The surface this binder covered was largely helical. One target helix offered polar amides at one end and methionine, tyrosine and valine toward the other, with loops and a patch of strand alongside. The target was the N terminus of a type I restriction enzyme R protein (HSDR_N) from Cytophagales, and the binder was a helical miniprotein of 65 residues.

Target sequence: MLTKLSLPEVKFQTQVKDSKTFIFDVIRKKYIMLTPEEWVRQHFVHYLIANEYPKSLINVESGLHYNNLQKRSDVIVYDRQGSPFLLIECKASSVMLTQQAVNQALMYNYVLKSKYLAITNGLHHLYYKIDYEKGGSELLKELPPFEMTYDNT

Starting binder: FFELAKMVVEIAQNHPDKMEEILDRFADWLEENPYATDEDDYAFAESMLKELLGDEYESAVAAVQ

Predicted structure:
């Protein structure tokens, strides 16, 4: 079942095969089986693009797995210097964003060391700026802009 | 929690042969226990690290403090 999200509406390319719906992923350039989590991820990818995140720097489902089971569907945005800029953890809209969901994302992000972290279930979105030197996170009001711009405000 | 996450990740990075298992087990705990307290998280991390590191546990913790 596809839930209406709090993200901008997107006109997706979809296909139905054997009673299963597939959605076109513009990053991976292929059809992916649509699940509730994939629905959220695909919306968020388009949200990033609409907010001037360069499509070529967005990575979806990179090979960051070290267990005997393929597990993580992460979205990672890199800056133009090739460093991790934003890690996005996508959950199905039925999943509550508990403190432990945030804690799990924080742990993985400590390995990756991205500057920003987002956790989303498509209905609620949490954005953090991470301070690795002092250890801590700052909750942001909105999606951070891609790369630091001169702050005039 | 950030302090606990830092400790667990740094210990895992110092033990690359066990890094994946350390991180996966802690991540699974957090996912499976959405309402656990910070004290519960610390207790799990301690028990898990003792199991995985055995005799190296005490030195591993000391190295990241």
């Amino acid at each position: 079942m596809l839930t209406k999200l709090s993200l901008p509406e997107v006109k997706f390319q979809t296909q139905v095969k054997d009673s299963k719906t597939f959605i076109f992923d513009v990053i991976r350039k292929k059809y992916i089986m649509l699940t509730p989590e994939e629905w959220v991820r695909q919306h968020f990818v388009h949200y990033l693009i609409a907010n001037e995140y360069p499509k070529s720097l967005i990575n979806v489902e990179s090979g960051l797995h070290y267990n005997n089971l393929q597990k993580r569907s992460d979205v990672i945005v890199y800056d133009r210097q090739g460093s991790p800029f934003l890690l996005i953890e996508c959950k199905a809209s039925s999943v509550m964003l508990t403190q432990q969901a945030v804690n799990q994302a924080l742990m993985y992000n400590y390995v990756l060391k991205s500057k920003y972290l987002a956790i989303t279930n498509g209905l609620h979105h949490l954005y953090y700026k991470i301070d690795y030197e002092k250890g801590g996170s700052e909750l942001l009001k909105e999606l951070p802009p891609f790369e630091m711009t001169y702050d005039n405000t | 929690f950030f302090e606990l996450a830092k400790m667990v990740v740094e210990i895992a990075q110092n033990h690359p042969d066990k890094m994946e298992e350390i991180l996966d087990r802690f991540a699974d705990w957090l996912e499976e226990n959405p309402y656990a307290t910070d004290e519960d998280d610390y207790a799990f991390a301690e028990s898990m690290l003792k199991e995985l590191l055995g005799d190296e546990y005490e030195s591993a913790v000391a190295a990241v403090q």

Every structure and every change in binding described here was computed, and none was measured in the lab. Each step mutated the best design so far, the incumbent, and was judged against it. Residues numbered up to 65 below are the binder's, and all higher numbers are the target's.

In the starting model, the binder's first helix lay against the target's M107, Y110 and V111. Its second helix crossed N103, Q104 and Y108, and the following loop and third helix reached T98 and Q100.

Step 1 was F2Y+E10K+A36S. F2 had rested against the target's Y110, I130 and G135, E10 had hydrogen-bonded to Y110, and A36 had grazed Q100. The variant was predicted to bind worse. Its placement on the target was too uncertain to read new contacts from, and the blame could not be divided among the mutations.

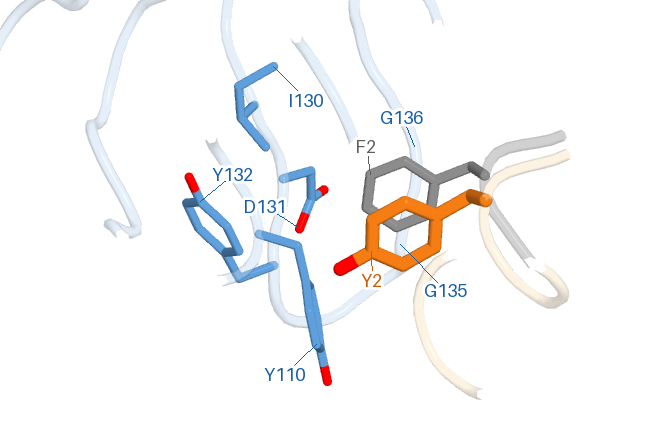
F2Y near Y110, I130 and G135, with the old side chain in gray, the new one in orange and target residues in blue. The close-ups each come from a single predicted structure, whose polar contacts are dashed; the discussion ignores those that don't recur across predictions.

Step 2 was D41N, in the third helix, where the aspartate had hydrogen-bonded to the target's Q100. As a variant of the incumbent, D41N was a far stronger predicted binder, and it took over. The asparagine also bonded to Q100, while V9 lost its packing on M107 and A27 its packing on Q104. Asparagine is about the size of aspartate but neutral, and it can donate hydrogen bonds as well as accept them. That may suit a glutamine partner better and cost less to shield from water.

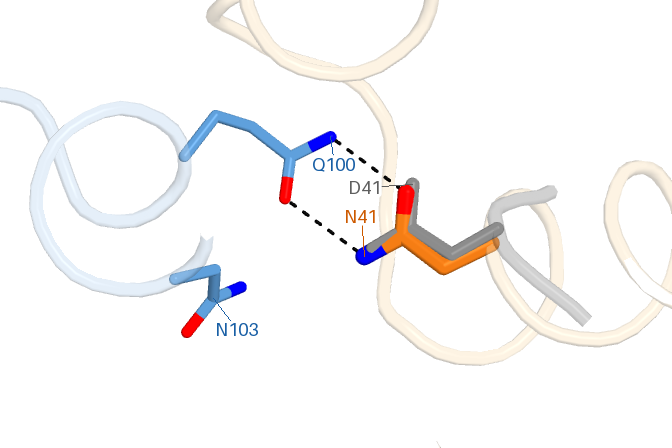
D41N with the target's Q100 and N103.

Step 3 was P34K, replacing a loop proline that had leaned on the target's T98. Carrying it, the binder was about unchanged in predicted binding, and the D41N design stayed. The lysine only brushed T98 and Q100, while A27 regained its contact with Q104. The proline ring was apparently dispensable.

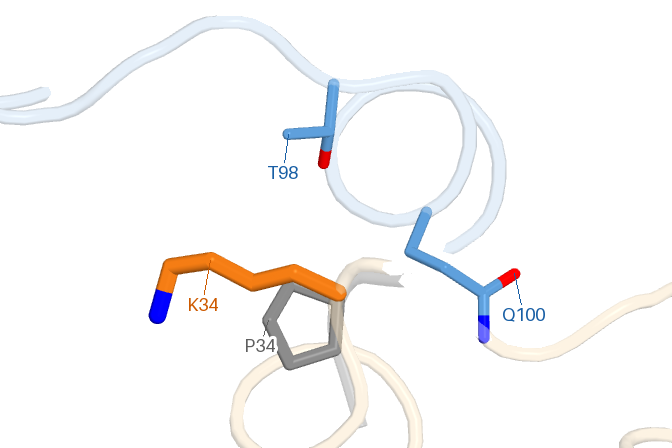
P34K with the target's T98 and Q100.

Step 4 was F1Y+A5G+N41H. F1 had lain against the target's N103, A5 against M107, and N41 had bonded to Q100. With these in place, the target was predicted to be engaged far worse than by the incumbent. No reliable binding mode emerged. Glycine tends to loosen a helix and histidine is bulkier than asparagine, but this step could not separate such effects.

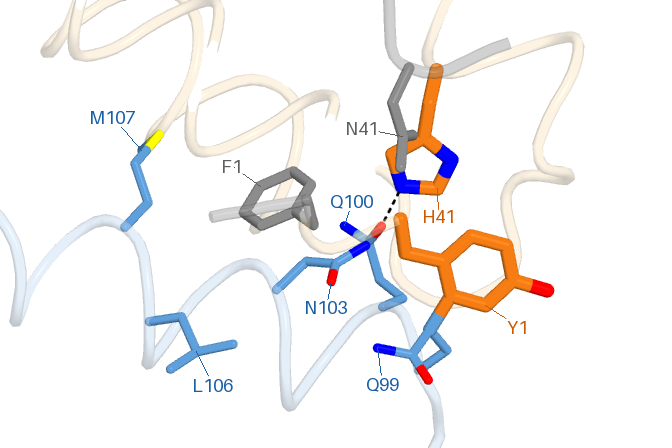
F1Y and N41H with target residues including Q100, N103 and M107.

Step 5 was A5I, at the first-helix alanine facing the target's M107. According to the prediction, it made the binder no better or worse at holding the target, and it was not kept. The isoleucine reached L106 as well as M107. There was evidently room for a larger nonpolar group, though the added contact brought no clear benefit.

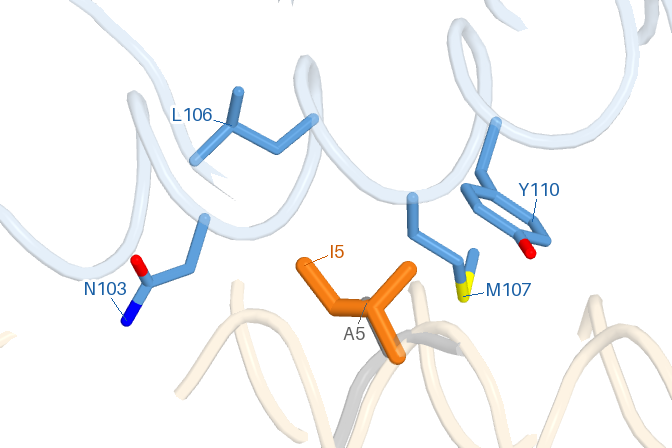
A5I with target residues including L106 and M107.

Step 6 was F1L+E20R+D38A. F1 had touched the target's N103, D38 had just skimmed it, and E20 had no consistent partner in the incumbent. The variant was expected to fall far short of the incumbent. L1 lay against Q99, R20 against Y66, and A38 made no lasting contact. Elsewhere, F2 traded I130 for L106, V9 and L23 met M107, and E10 lost its bond to Y110. The first helix may have been reseated less favorably, though no single mutation could be blamed.

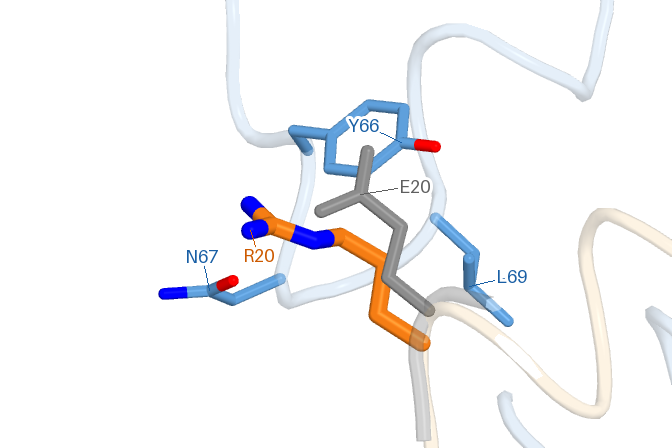
E20R with the target's Y66, N67 and L69.

Step 7 was A36V, at the loop alanine on the fringe of the target's Q100. The variant was predicted to bind about equally, so the incumbent stood. Valine hardly met Q100 either, which suggested that a little extra nonpolar bulk had nothing to grip there.

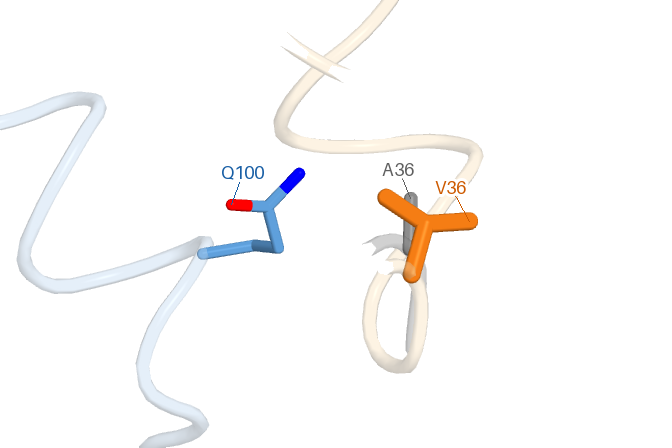
A36V with the target's Q100.

Step 8 was F1H+Y35W+N41H. In the incumbent, F1 had sat against the target's N103 and Y35 against M96, with N41 bonded to Q100. The variant came out as a far weaker predicted binder, with no dependable position on the target. Like step 4, it changed both F1 and N41, making these shared suspects without clearing the tryptophan.

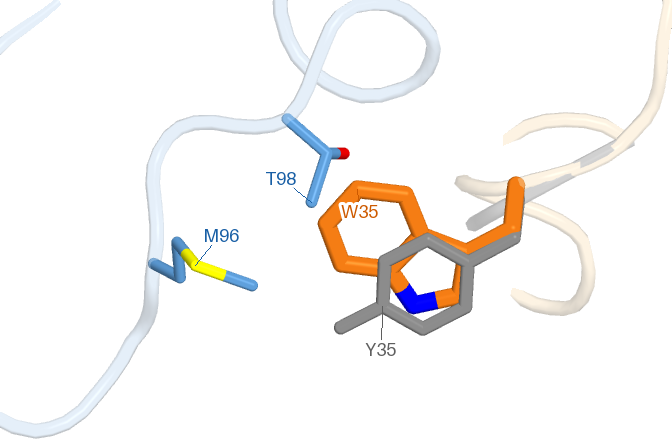
Y35W, laid onto the earlier design's pose, with the target's M96 and T98.

Step 9 was E3N+K6G+M19H. E3 had skimmed the target's G135, K6 had lain against Y110, and M19 against Y66. Carrying these mutations, the binder was impaired in predicted binding. N3 stayed at the margin of G135, G6 scarcely reached Y110, H19 only brushed N67, and A27 lost its contact with Y108. Thinner packing was a plausible cause, perhaps compounded by a glycine in the first helix.

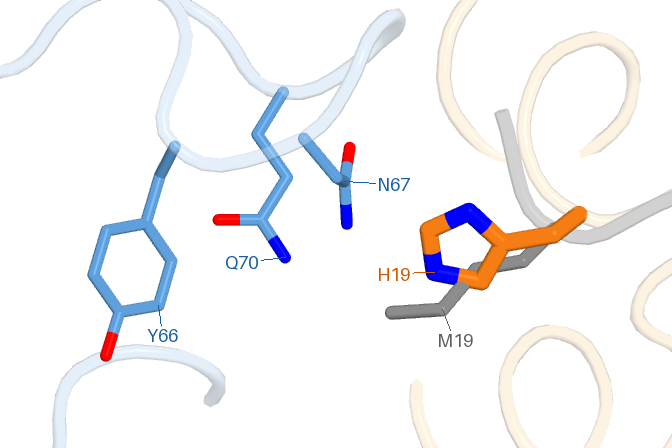
M19H with the target's Y66, N67 and Q70.

Step 10 was E10R+W29Y+L30V. E10 had both bonded to and rested against the target's Y110, W29 had grazed Q100, and L30 had covered N103 and Q104. With these in place, modelled engagement was far worse than the incumbent's, and the complex was too uncertain to interpret. Either the charge reversal or the shorter, less helix-friendly valine could have hurt, and W29Y could not be excluded.

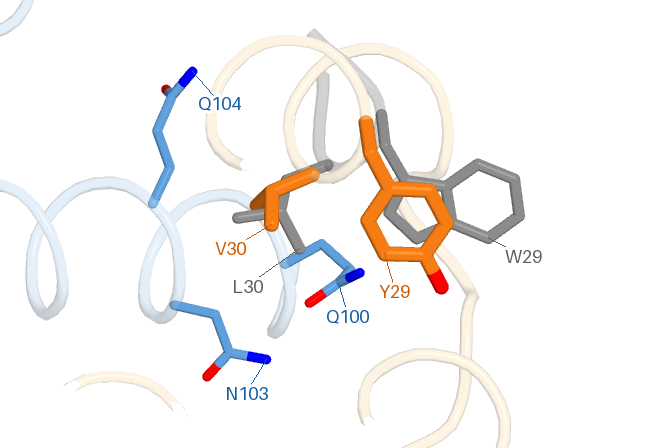
L30V and W29Y with the target's Q100, N103 and Q104.

Step 11 was A36D, again at the alanine that just reached the target's Q100. According to the prediction, it made the binder far worse at holding the target. The aspartate remained marginal to Q100, and P34 even gained a backbone hydrogen bond to T98, so the contacts did not explain the drop. Since valine had been tolerated and D41N had helped nearby, negative charge in this corner may have been unwelcome.

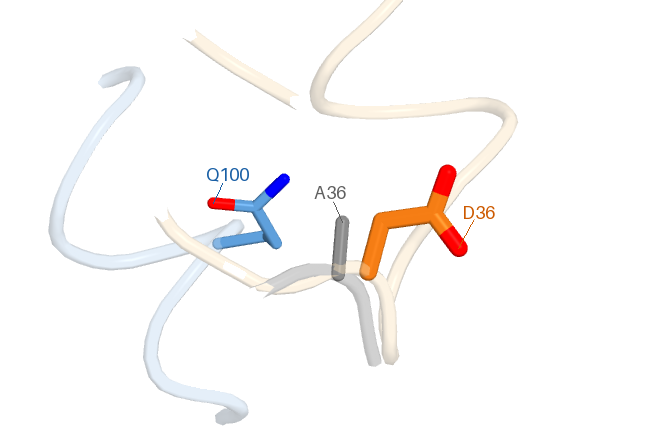
A36D with the target's Q100.

Step 12 was Q13W+M19L+L23M. Q13 had no regular partner, while M19 had rested on the target's Y66 and L23 on L69. The variant was expected to fall short of the incumbent. W13 only brushed Y66, L19 lost touch with the target, and M23 turned to M107 and Y108. The new packing may not have compensated for the old, though the individual effects stayed unresolved.

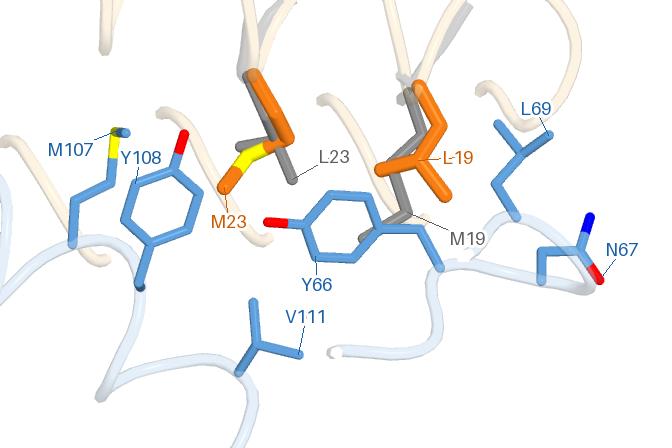
L23M and M19L with target residues including Y66, L69, M107 and Y108.

Step 13 was E31D, shortening a second-helix glutamate that had made only glancing contact with the target's Q104. The variant was predicted to bind about equally and was not adopted. D31 hydrogen-bonded to Q104, and A27 packed against that same glutamine. An exposed hydrogen bond competes with water, which may be why it added so little.

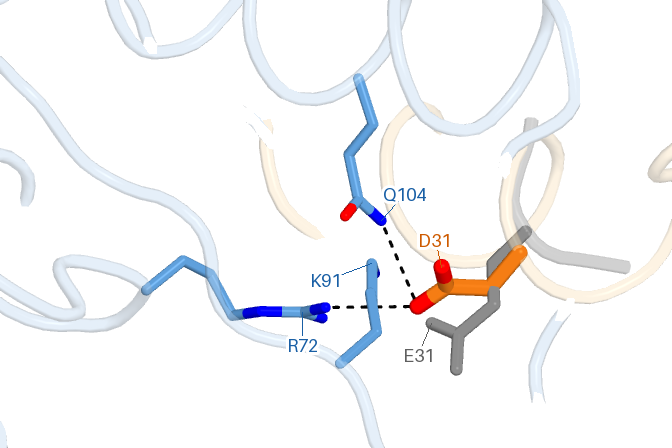
E31D with the target's R72, K91 and Q104.

Step 14 was F2H. The phenylalanine had nestled among the target's Y110, I130, G135 and G136. The variant was an equally effective predicted binder, leaving the incumbent in place. H2 lay against L106, G135, G136 and S137 and hydrogen-bonded to Y110 and S137. Meanwhile, A5 shifted from M107 to Y110, and E10 lost its bond to Y110. The polar ring's new interactions seemed to balance those given up.

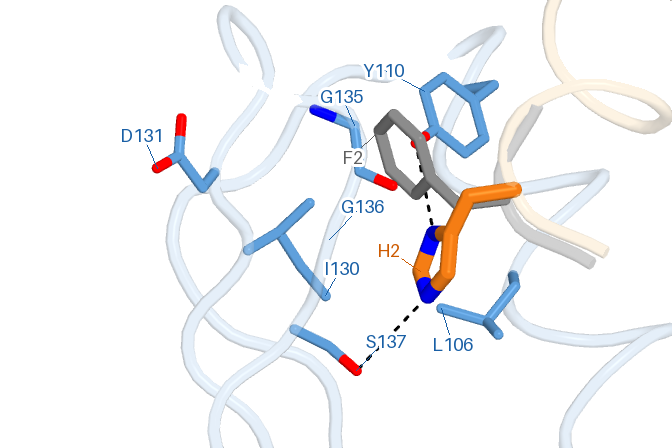
F2H with target residues including L106, Y110, G135, G136 and S137.

Step 15 was E20Q, at a second-helix glutamate with no persistent target contact. Carrying it, the binder was essentially unchanged in predicted binding, and the mutation was dropped. Q20 leaned on L69 and bonded to the backbone of Q70, while V9 and L23 met M107 and M19 met V111. The contacts looked richer, so they did not account for the tie.

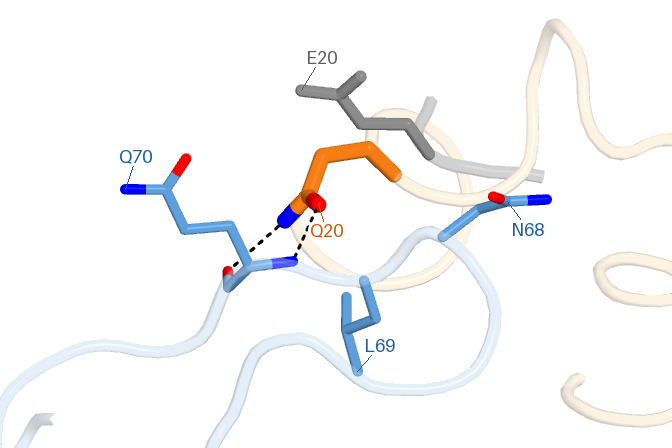
E20Q with the target's N68, L69 and Q70.

Step 16 was K6L, replacing the first-helix lysine that had lain along the target's Y110. With it in place, the target was predicted to be engaged worse than by the incumbent. Leucine still packed on Y110, so contact alone was no explanation. Lysine offers an aromatic ring a long, flexible chain and a positive charge, features missing from both this leucine and the earlier glycine.

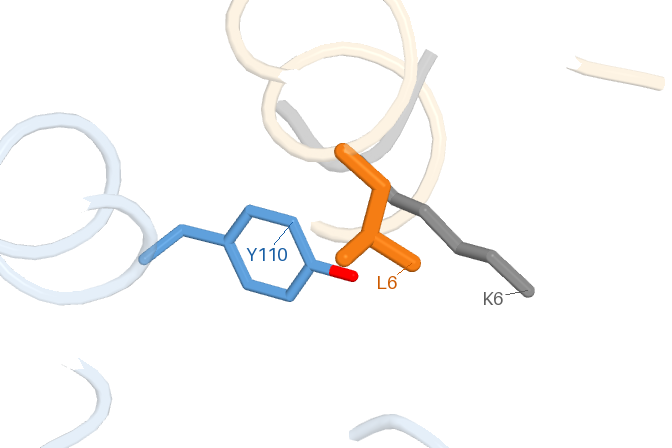
K6L with the target's Y110.

Step 17 was K6L+L23Q+D38S. K6 had rested on the target's Y110 and L23 on L69, while D38 had grazed N103. According to the prediction, the combination made the binder far worse at holding the target. L6 kept Y110, but Q23 only skimmed N67, M107 and V111, and S38 had no stable partner. The drop exceeded that of K6L alone, implicating one or both companions. A polar glutamine may have fitted poorly among nonpolar neighbors.

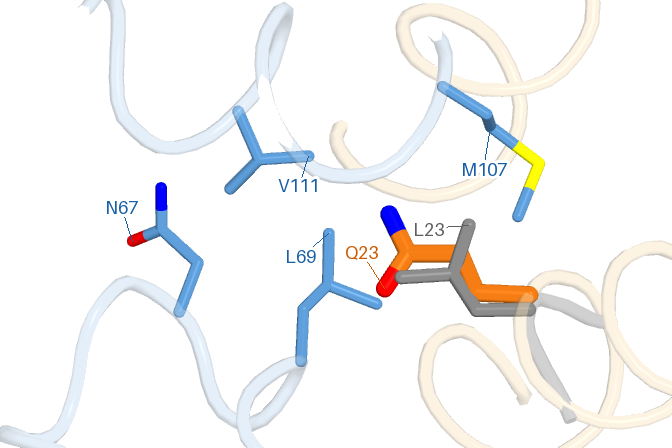
L23Q with the target's N67, L69, M107 and V111.

Step 18 was N41H alone, at the asparagine bonded to the target's Q100. The variant was expected to fall far short of the incumbent. Histidine still bonded to Q100, and contacts appeared from V9 and L23 to M107 and from M19 to V111. Aspartate, asparagine and histidine had all made the Q100 bond, so the preference probably lay in asparagine being both small and neutral. N41H could also have sufficed to cause the losses in steps 4 and 8.

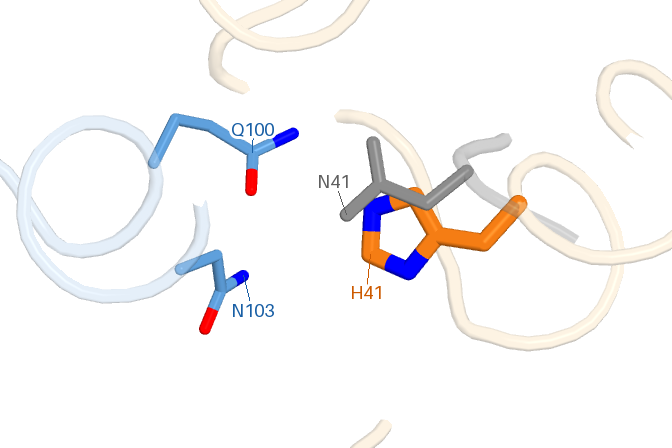
N41H with the target's Q100 and N103.

Step 19 was F2W+A5M+M19E. F2 had sat among the target's Y110, I130, G135 and G136, A5 against M107, and M19 against Y66. The variant was predicted to bind better and became the incumbent. W2 kept the phenylalanine's partners and added Y132, M5 spanned L106, M107 and Y110, and E19 made no sustained contact. Fuller packing around Y110 was a plausible reason, especially as isoleucine at position 5 had not packed on that ring. None of these mutations was tested alone, however, so the credit belonged to the set.

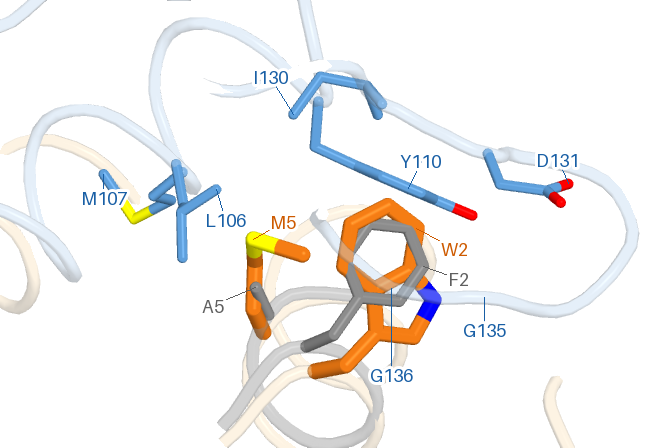
F2W and A5M with target residues including L106, M107, Y110 and I130.

The best design overall was F2W+A5M+M19E+D41N, with a confidently modelled interface and far better predicted binding than the start.

Final binder: FWELMKMVVEIAQNHPDKEEEILDRFADWLEENPYATDEDNYAFAESMLKELLGDEYESAVAAVQ

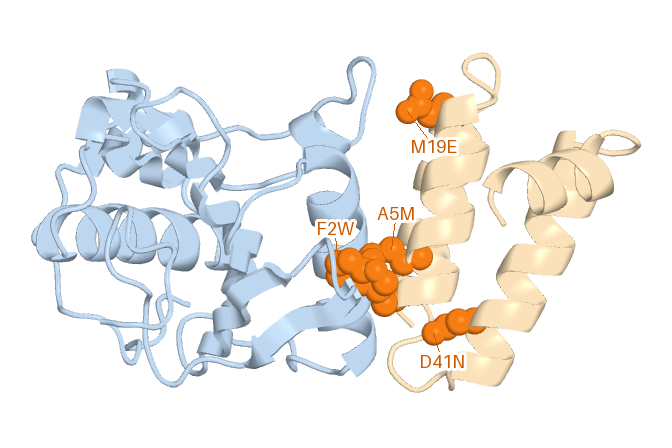
The final complex, with the target in pale blue, the binder in pale orange and the side chains that differ from the start as orange spheres.

The predictions favored a binder that matched both characters of this surface. Around the target's L106, M107, Y110 and I130, they favored a ring at binder position 2 and accepted larger nonpolar side chains at position 5, with tryptophan and methionine in the best combination. Lysine was preferred to leucine at position 6. V9, E10, F26, A27 and L30 completed the middle of the interface, though none was varied alone.

At the polar end, the clearest preference was for a small, neutral amide at position 41, facing the target's Q100. The things to avoid were aspartate or histidine there, and aspartate at position 36. Positions 20, 31 and 34 tolerated the single substitutions tried, and extra contacts by themselves were a poor guide to better predicted binding.